Scientist: The surface this antibody Fv covers is mostly loops, with a little strand, on a DUF6916 domain-containing protein from an unclassified Brevundimonas.

The target sequence is: MSVESPPMLLQAYHFTPFAGRQWLVDTQPKAITIQLDEVENLRGGMPGGRDPFVLIFSTPWDTLLVEGHYLMRPGQDAEAVSIHLIPTQTAPGPRRKYHAVFN

The starting antibody is: VH: QVQLVESGGGVVQPGRSLRLSCAASGFTFSDSEMHWVRQTTGKGLEWVAIIWLDGSNKYYADSVKGRLTISRDNSKNTLYLQMNSLRVEDTALYYCAREGLIGEYIDTSKTIWGQGTMVTVSS VL: DIQMTQSPSTLSASVGDRVTITCRASQSIDDSLAWYQQKPGKAPNLLIYKASNLKSGVPSRFSGSGSGTEFTLTISSLQPDDFATYYCQQLYEPLTFGQGTRVEIK

Predicted starting complex, target first:
């Protein structure tokens, strides 16, 4: 398709096939690897709007991404998706955790 | 300049307790995750524990769980290691270390070390 | 815990030699691997982080490579200041060190 599609409203089901899989984050000087641990559906949401959900990502301990918007892809050749990652300060365990909230 | 100074080591008998301190200066201590690492001639370097910025989350090596406790006092820029039920195999030079920050993306592999304090556990 | 195995344990070399030290992980750690140099009576100094990134101020004769389970520290032309003990460390989860490699003058 040579014409760009309109921006798509992202839904939980766009991510559930990738749960437990690694994603690439377009960082400099080279991309880093992040894992999608979980897609968590939330209750609530606006009538007629998106059903809200949270993506839970993790990195190795020695990799910490600051809060921000990142271009992320589920494979080297996949199209990137802009995802707002928020580091989780209180998550237990040795891996760094991040939430991406979709309301 | 960044400085970490350990203290509180000494010679103690097995089963006794010690408390180590690490005084930090030259950086914003409350913004740094802190570690304890120990070293022996037989086993080399061994990571001991890490503590999060606010002190609420702590993680320990299996060899020290339940006996050693990491803590911090951000108002005093001080890291602590409470060592209980000491064993001969805990004999080591104990270092404190700060995780480093690199560039626009944080990479925690960069670590800054103190000079260490010696703990000897013997009868 | 992830086990880190270094080889060799001791290495004898002359000034000017190319030195290679290997570290193997018991499971994939991606590139979450650091290399340290330690001289007697001193704290360890970081050389390499994220497998291949040279820390600022470290001489360019040091290089790191590898990913997954096998990693290499290379000194392209050994200098007198390089006689020391070298450690790898995984930082994937939970943190562990290799047993060290002592580089001695031949």

HC and LC mark heavy and light chain residues, numbered sequentially along each chain; unmarked residues belong to the target. How do the two meet?

Colleague: Every structure and binding outcome here is predicted from modelled complexes, not measured. Trp61 lies against HC Ile50, HC Trp52 and HC Glu99. Salt bridges join HC Glu33 and HC Glu99 to Arg96, LC Lys50 to Asp62, and LC Asp31 to Lys30.

Scientist: Take each mutant against the running best, for now the starting antibody. HC Asn57Glu would impair recognition of the target. True?

Colleague: True, recognition is predicted to suffer, so the edit is dropped. HC Asn57 hydrogen bonds to the backbone of Gln89. Glutamate is longer and lacks the amide donor, which might matter, but the mutant cannot be placed reliably.

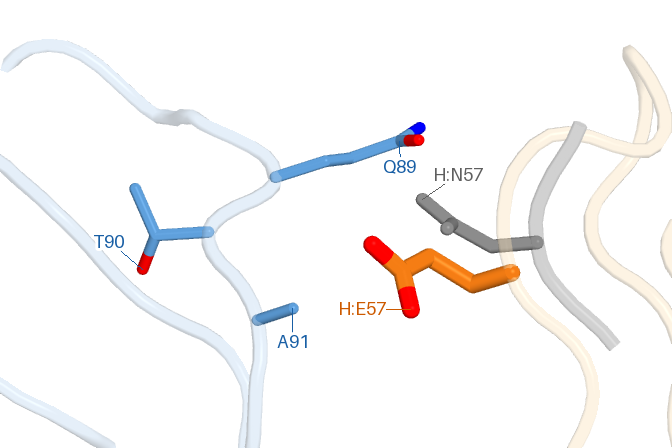
HC Asn57Glu near Gln89, Thr90 and Ala91, with the old side chain gray, the new one orange and target residues blue. The close-ups each come from a single predicted structure, whose polar contacts are dashed; the text counts only contacts that most of the models share.

Scientist: Does the HC Glu33Lys/LC Ser32Asp mutant hold on to the target more tightly?

Colleague: Seemingly not; its predicted grip loosens greatly, and neither edit stays. HC Glu33 pairs with Arg96, and LC Ser32 hydrogen bonds to Asp62. The new arrangement is uncertain, but either edit could bring like charges together.

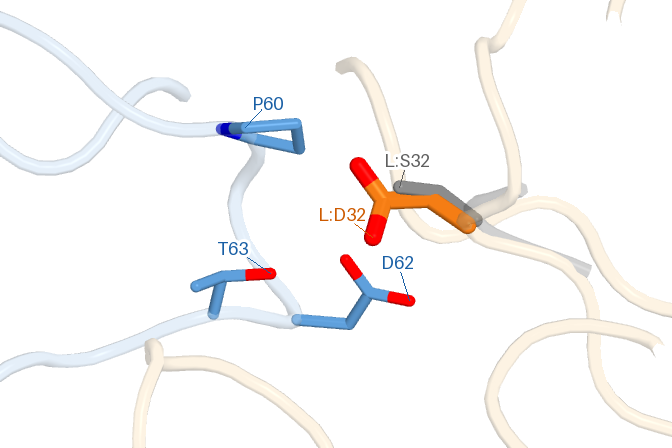
LC Ser32Asp near Pro60, Asp62 and Thr63, with the mutant laid onto the earlier pose.

Scientist: Characterise the binding outcome of HC Asn57Ser/LC Ser32Thr.

Colleague: Impaired binding is predicted, so both are discarded. Serine may fall short of Gln89, or threonine's methyl may crowd Asp62. Without a trustworthy model of the complex, these remain guesses.

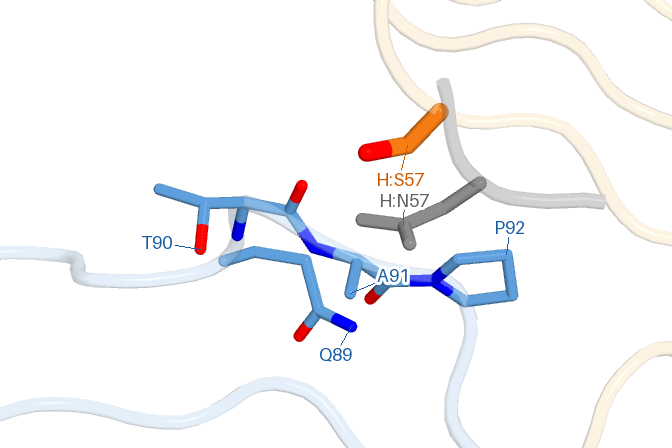
HC Asn57Ser beside Gln89, Thr90, Ala91 and Pro92.

Scientist: LC Asp30Asn/LC Lys50Arg would impair recognition. True?

Colleague: Not true; predicted recognition stays about steady, and the starting antibody remains. LC position 30 only grazes the target either way. Arginine gives up lysine's salt bridge to Asp62 and hydrogen bond to Thr63, but keeps a positive charge nearby, which may suffice.

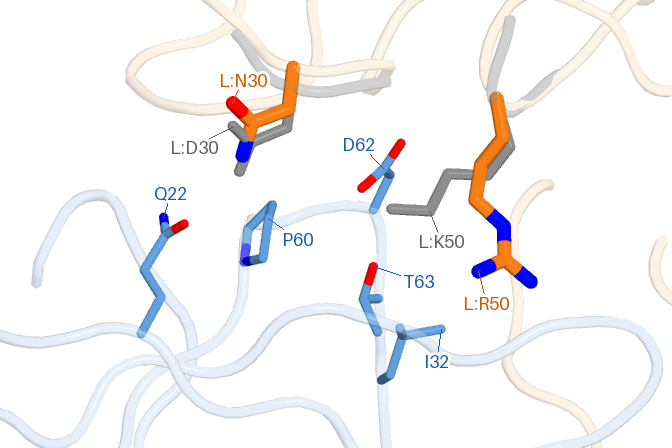
LC Asp30Asn/LC Lys50Arg with Gln22, Ile32, Pro60, Asp62 and Thr63.

Scientist: Does HC Ile106Leu/LC Leu95Val hold on more tightly?

Colleague: Seemingly not; its modelled grip stays similar, and it is set aside. HC position 106 trades faint contact with Asp62, Thr63 and Leu64 for faint contact with Trp61 and Arg96. The shorter LC Val95 no longer brushes Trp61. Little appears to be gained or lost.

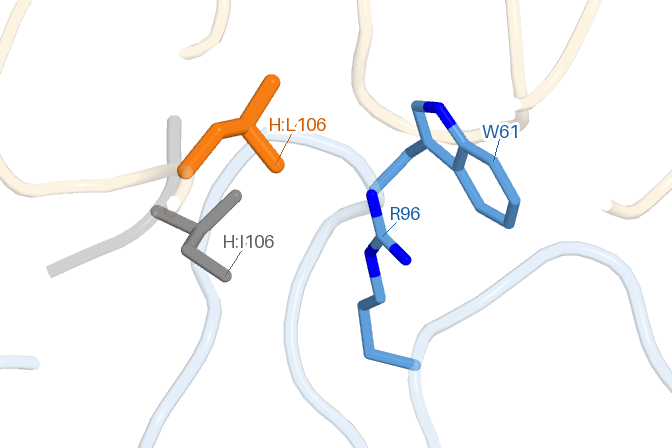
HC Ile106Leu near Trp61 and Arg96, with the old binder laid onto the new pose.

Scientist: What is the binding outcome of HC Glu104Asn/LC Asn53Asp?

Colleague: Predicted binding improves, making this the running best. Neither old residue has a consistent partner. Now HC Asn104 rests against Thr27 and makes a backbone hydrogen bond to Tyr70, while LC Asp53 forms a salt bridge with Lys30. HC Ile102 also meets Pro29 and HC Tyr105 meets Ile32, although HC Trp52 leaves Trp61 and HC Tyr59 leaves Pro94. A neutral amide is easier to bury than a carboxylate, and aspartate complements lysine, so either edit could contribute.

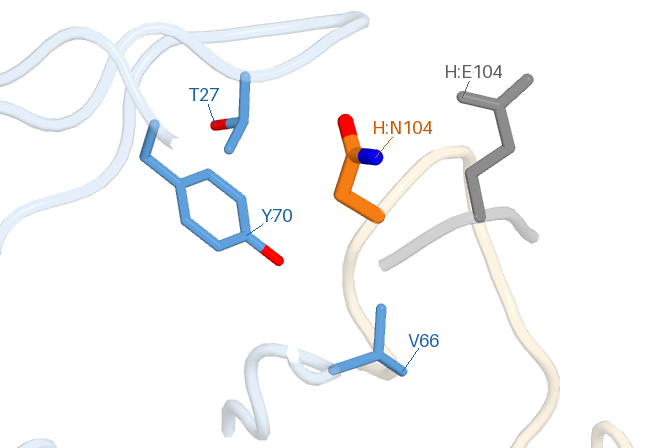
HC Glu104Asn with Thr27, Val66 and Tyr70.

Scientist: On that background, HC Asn57Glu/LC Asp30Gly would impair recognition. True?

Colleague: True according to the prediction, so neither is kept. HC Asn57 lies against Gln89, whereas glutamate only skims Thr90 and Ala91, and HC Ile102 loses Pro29. LC position 30 has no lasting contact either way, though glycine could loosen its loop.

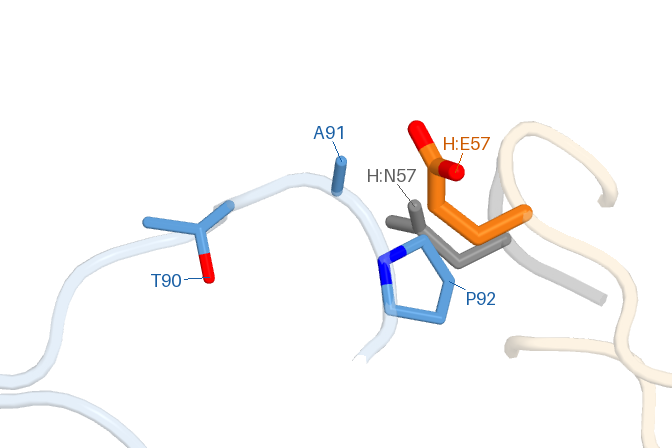
HC Asn57Glu near Thr90, Ala91 and Pro92, with the old binder laid onto the new pose.

Scientist: Does HC Glu99Ser tighten the hold?

Colleague: Seemingly not; the computed grip loosens, and glutamate stays. In this background neither side chain steadily touches the target. HC Ile102 loses Pro29, so the effect may be indirect, through the shape of the third heavy chain binding loop.

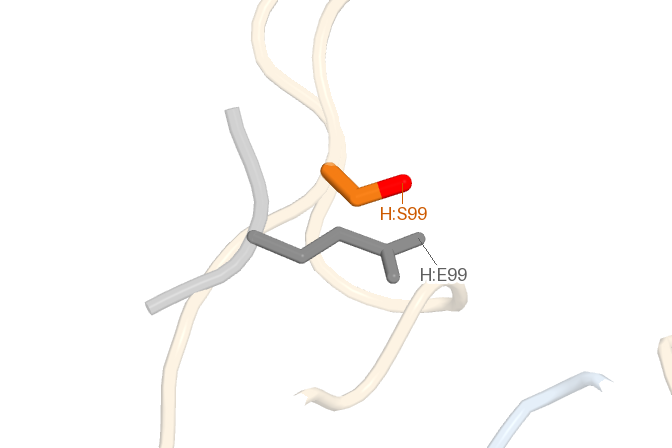
HC Glu99Ser, with no target residue close enough to be drawn.

Scientist: Characterise the outcome of HC Tyr59Ser/HC Tyr105Thr.

Colleague: Weaker binding is expected, and the pair is dropped. HC Tyr59 covers Trp61, while HC Tyr105 nestles among Thr27, Pro29, Ile32, Thr63 and Leu65. Serine loses contact, threonine merely brushes Gln28 and Leu64, and the antibody shifts. Small polar groups probably cannot replace these broad aromatic surfaces.

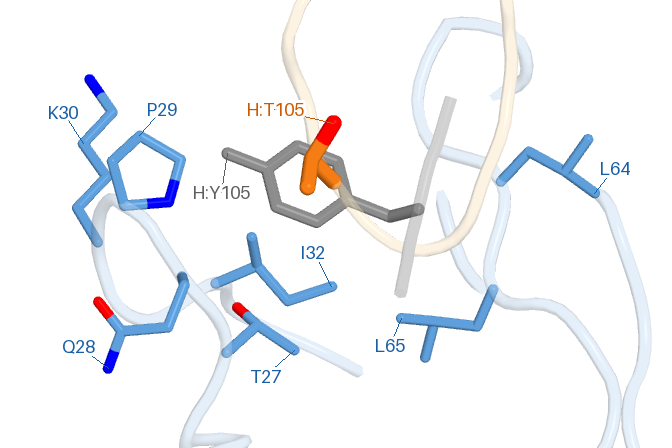
HC Tyr105Thr among Thr27, Gln28, Pro29, Ile32, Leu64 and Leu65.

Scientist: HC Tyr59Ser alone would impair recognition. True?

Colleague: True, predicted recognition is impaired, so tyrosine stays. Its packing against Trp61 disappears, and HC Trp52 regaining that partner apparently does not compensate. The ring seems to matter in its own right.

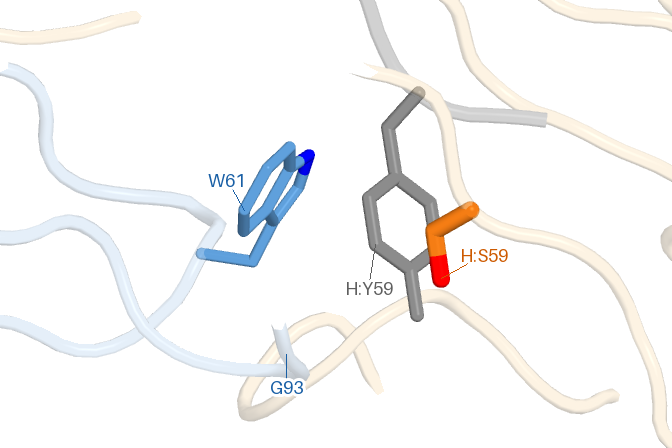
HC Tyr59Ser beside Trp61 and Gly93.

Scientist: Does the HC Leu101Phe mutant hold on more tightly?

Colleague: Seemingly not; its predicted grip is similar, and leucine remains. Leucine grazes Val66, whereas phenylalanine presses against Leu64 in a shifted pose. HC Glu99 gains a salt bridge to Arg96, but neighbouring residues lose packing with Pro29 and Thr27 and backbone pairing with Leu64. These changes may cancel out.

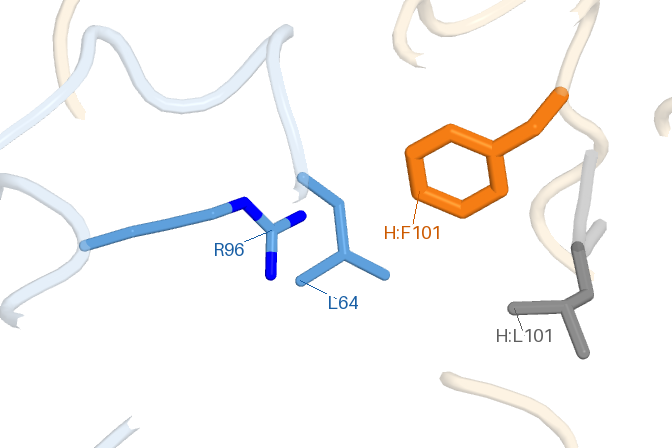
HC Leu101Phe near Leu64 and Arg96, with the old binder laid onto the new pose.

Scientist: How would you characterise LC Glu93Pro?

Colleague: Modelled binding is essentially unchanged, so it is not adopted. Glutamate lightly touches Trp61 and Pro94. Proline settles against Trp61, as its ring often does with aromatics, but brings no evident benefit.

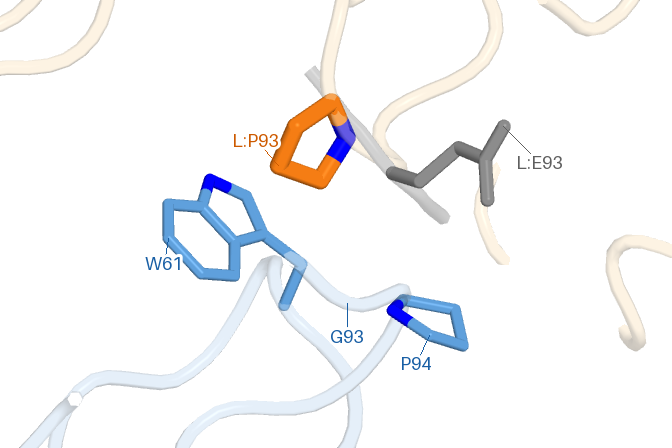
LC Glu93Pro near Trp61, Gly93 and Pro94, with the old binder laid onto the new pose.

Scientist: LC Lys50Gln would impair recognition. True?

Colleague: True, recognition is expected to weaken, and lysine stays. It lies along Asp62 and forms a salt bridge with it, while neutral glutamine only skims Lys30, Asp62 and Thr63. With arginine tolerated in an earlier pair, positive charge looks like the useful feature.

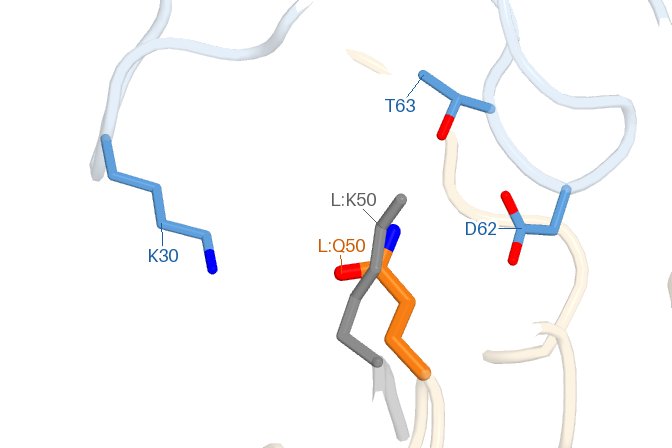
LC Lys50Gln with Lys30, Asp62 and Thr63.

Scientist: Does HC Asn57Glu/HC Lys110Asn grip more tightly?

Colleague: Seemingly yes, by prediction, and both edits enter the running best. The contacts do not explain it. HC position 57 goes from packing against Gln89 to brushing Gln89 and Thr90, and HC position 110 has no steady partner before or after. HC Asn57Glu fares worse in the earlier mutants, which hints at HC Lys110Asn or the combination, but no mutant isolates that edit.

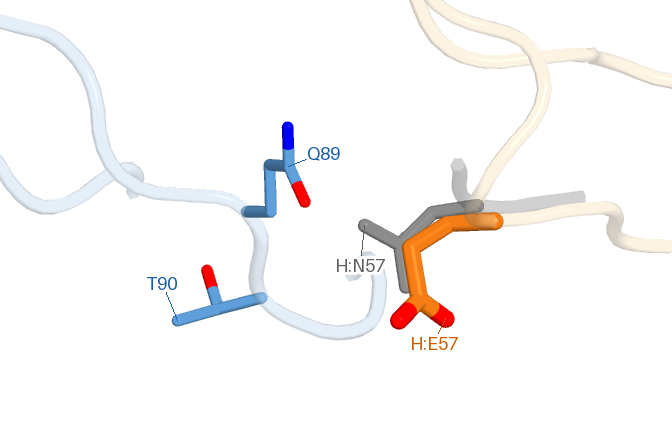
HC Asn57Glu near Gln89 and Thr90, with the old binder laid onto the new pose.

Scientist: Characterise the binding outcome of HC Trp52Gln.

Colleague: Improved binding is predicted, and this becomes the running best. Tryptophan lies against Leu64, Pro87 and Gln89, whereas glutamine just reaches Trp61 and Thr90. LC Pro94 also loses Trp61. Less contact hardly explains a gain, though removing a bulky ring might let neighbouring loops sit more comfortably.

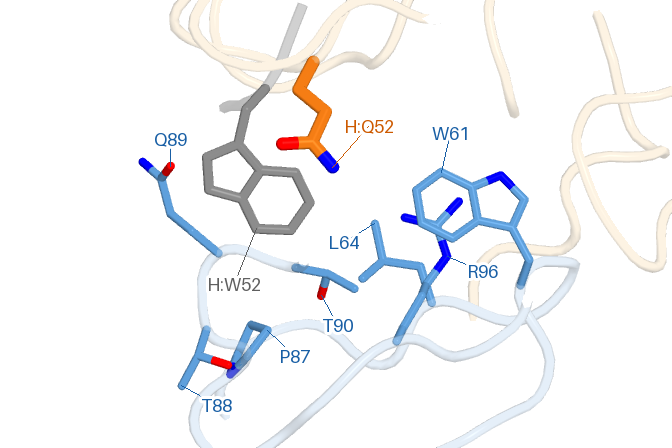
HC Trp52Gln with Trp61, Leu64, Pro87, Gln89 and Thr90.

Scientist: HC Glu33Asp would impair recognition. True?

Colleague: True, predicted recognition falls sharply, so glutamate stays. Both acids form a salt bridge with Arg96, but HC Ser56 loses its hydrogen bond to Gln89 and HC Asn104 its backbone pairing with Gln28. Aspartate is one methylene shorter, so reaching Arg96 may pull other contacts out of line.

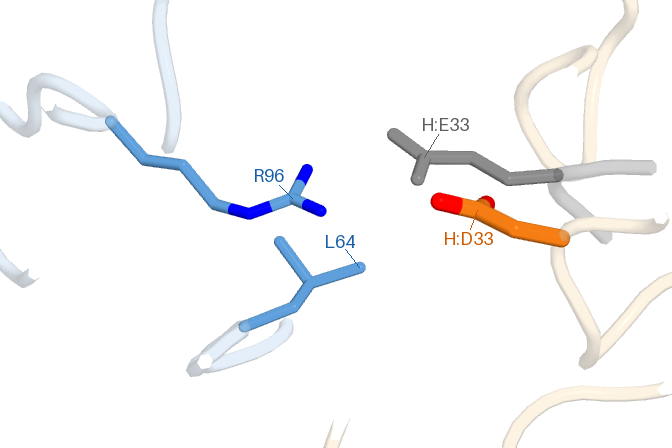
HC Glu33Asp beside Leu64 and Arg96.

Scientist: Does the HC Thr108Tyr mutant hold on more tightly?

Colleague: Seemingly not; its computed grip is far looser, and threonine remains. Threonine lies against Asp62 and hydrogen bonds to that residue's backbone through both its own backbone and its hydroxyl. Tyrosine keeps only the packing, probably because its ring prevents so close an approach.

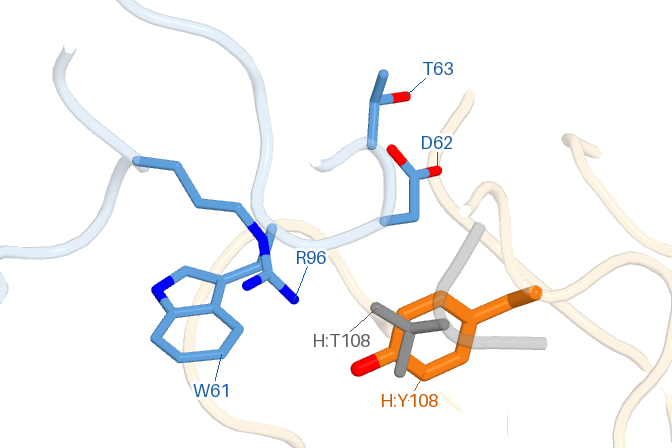
HC Thr108Tyr with Trp61, Asp62, Thr63 and Arg96.

Scientist: What is the outcome of HC Asp54Asn/HC Ile106Pro?

Colleague: Predicted binding is severely impaired, and neither edit is kept. HC position 54 loses its hydrogen bond to Gln89. HC Ile106 packs against Leu64 and pairs with its backbone, whereas proline only grazes Thr63. The antibody shifts, losing contacts with Thr27, Gln28 and Pro29. Proline's missing backbone NH is a plausible cause, but the two edits cannot be separated.

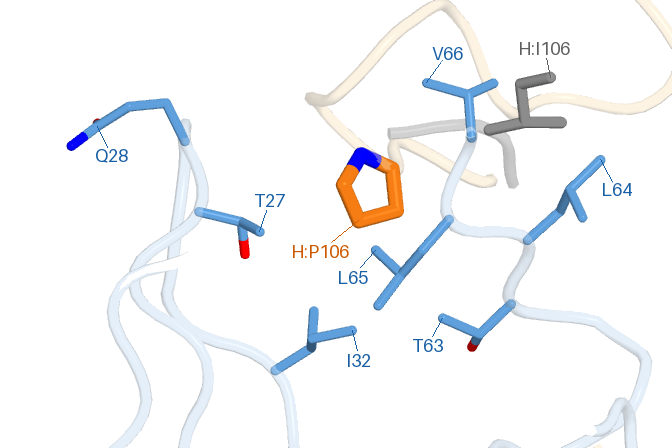
HC Ile106Pro among Thr27, Gln28, Ile32, Thr63, Leu64, Leu65 and Val66.

Scientist: Which design is best overall?

Colleague: The one carrying HC Trp52Gln/HC Asn57Glu/HC Glu104Asn/HC Lys110Asn/LC Asn53Asp. It is predicted to bind far better than the starting antibody, with moderate confidence in its modelled interface.

Its sequence is: VH: QVQLVESGGGVVQPGRSLRLSCAASGFTFSDSEMHWVRQTTGKGLEWVAIIQLDGSEKYYADSVKGRLTISRDNSKNTLYLQMNSLRVEDTALYYCAREGLIGNYIDTSNTIWGQGTMVTVSS VL: DIQMTQSPSTLSASVGDRVTITCRASQSIDDSLAWYQQKPGKAPNLLIYKASDLKSGVPSRFSGSGSGTEFTLTISSLQPDDFATYYCQQLYEPLTFGQGTRVEIK

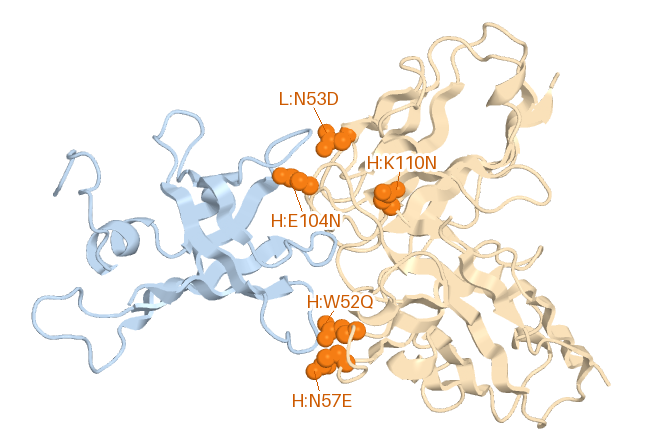
The whole final complex, with the target pale blue, the binder pale orange and side chains that differ from the start as orange spheres.

Scientist: So what does this target want from a binder?

Colleague: The predictions favor a third heavy chain loop lying close along the target, with HC Asn104, HC Ile106 and HC Thr108 pairing backbone to backbone with Gln28, Leu64 and Asp62. A neutral amide, an aliphatic side chain and a small hydroxyl group appear to suit those positions, respectively. Aromatic rings supply packing, HC Tyr105 against Thr27, Ile32 and Thr63, and HC Tyr59 against Trp61 and Pro92.

They also favor complementary charges: a full-length glutamate at HC position 33 for Arg96, a positive residue at LC position 50 for Asp62, and possibly aspartate at LC position 53 for Lys30. Small polar residues add hydrogen bonds, HC Asp54 and HC Ser56 to Gln89 and LC Ser32 to Asp62. Glutamine is preferred to tryptophan at HC position 52.

The predictions argue against shortening HC Glu33, trimming HC Tyr59 or HC Glu99 to serine, neutralising LC Lys50 and adding bulk at HC position 108. Less directly, they warn against proline at HC position 106 and new like charges facing Arg96 or Asp62.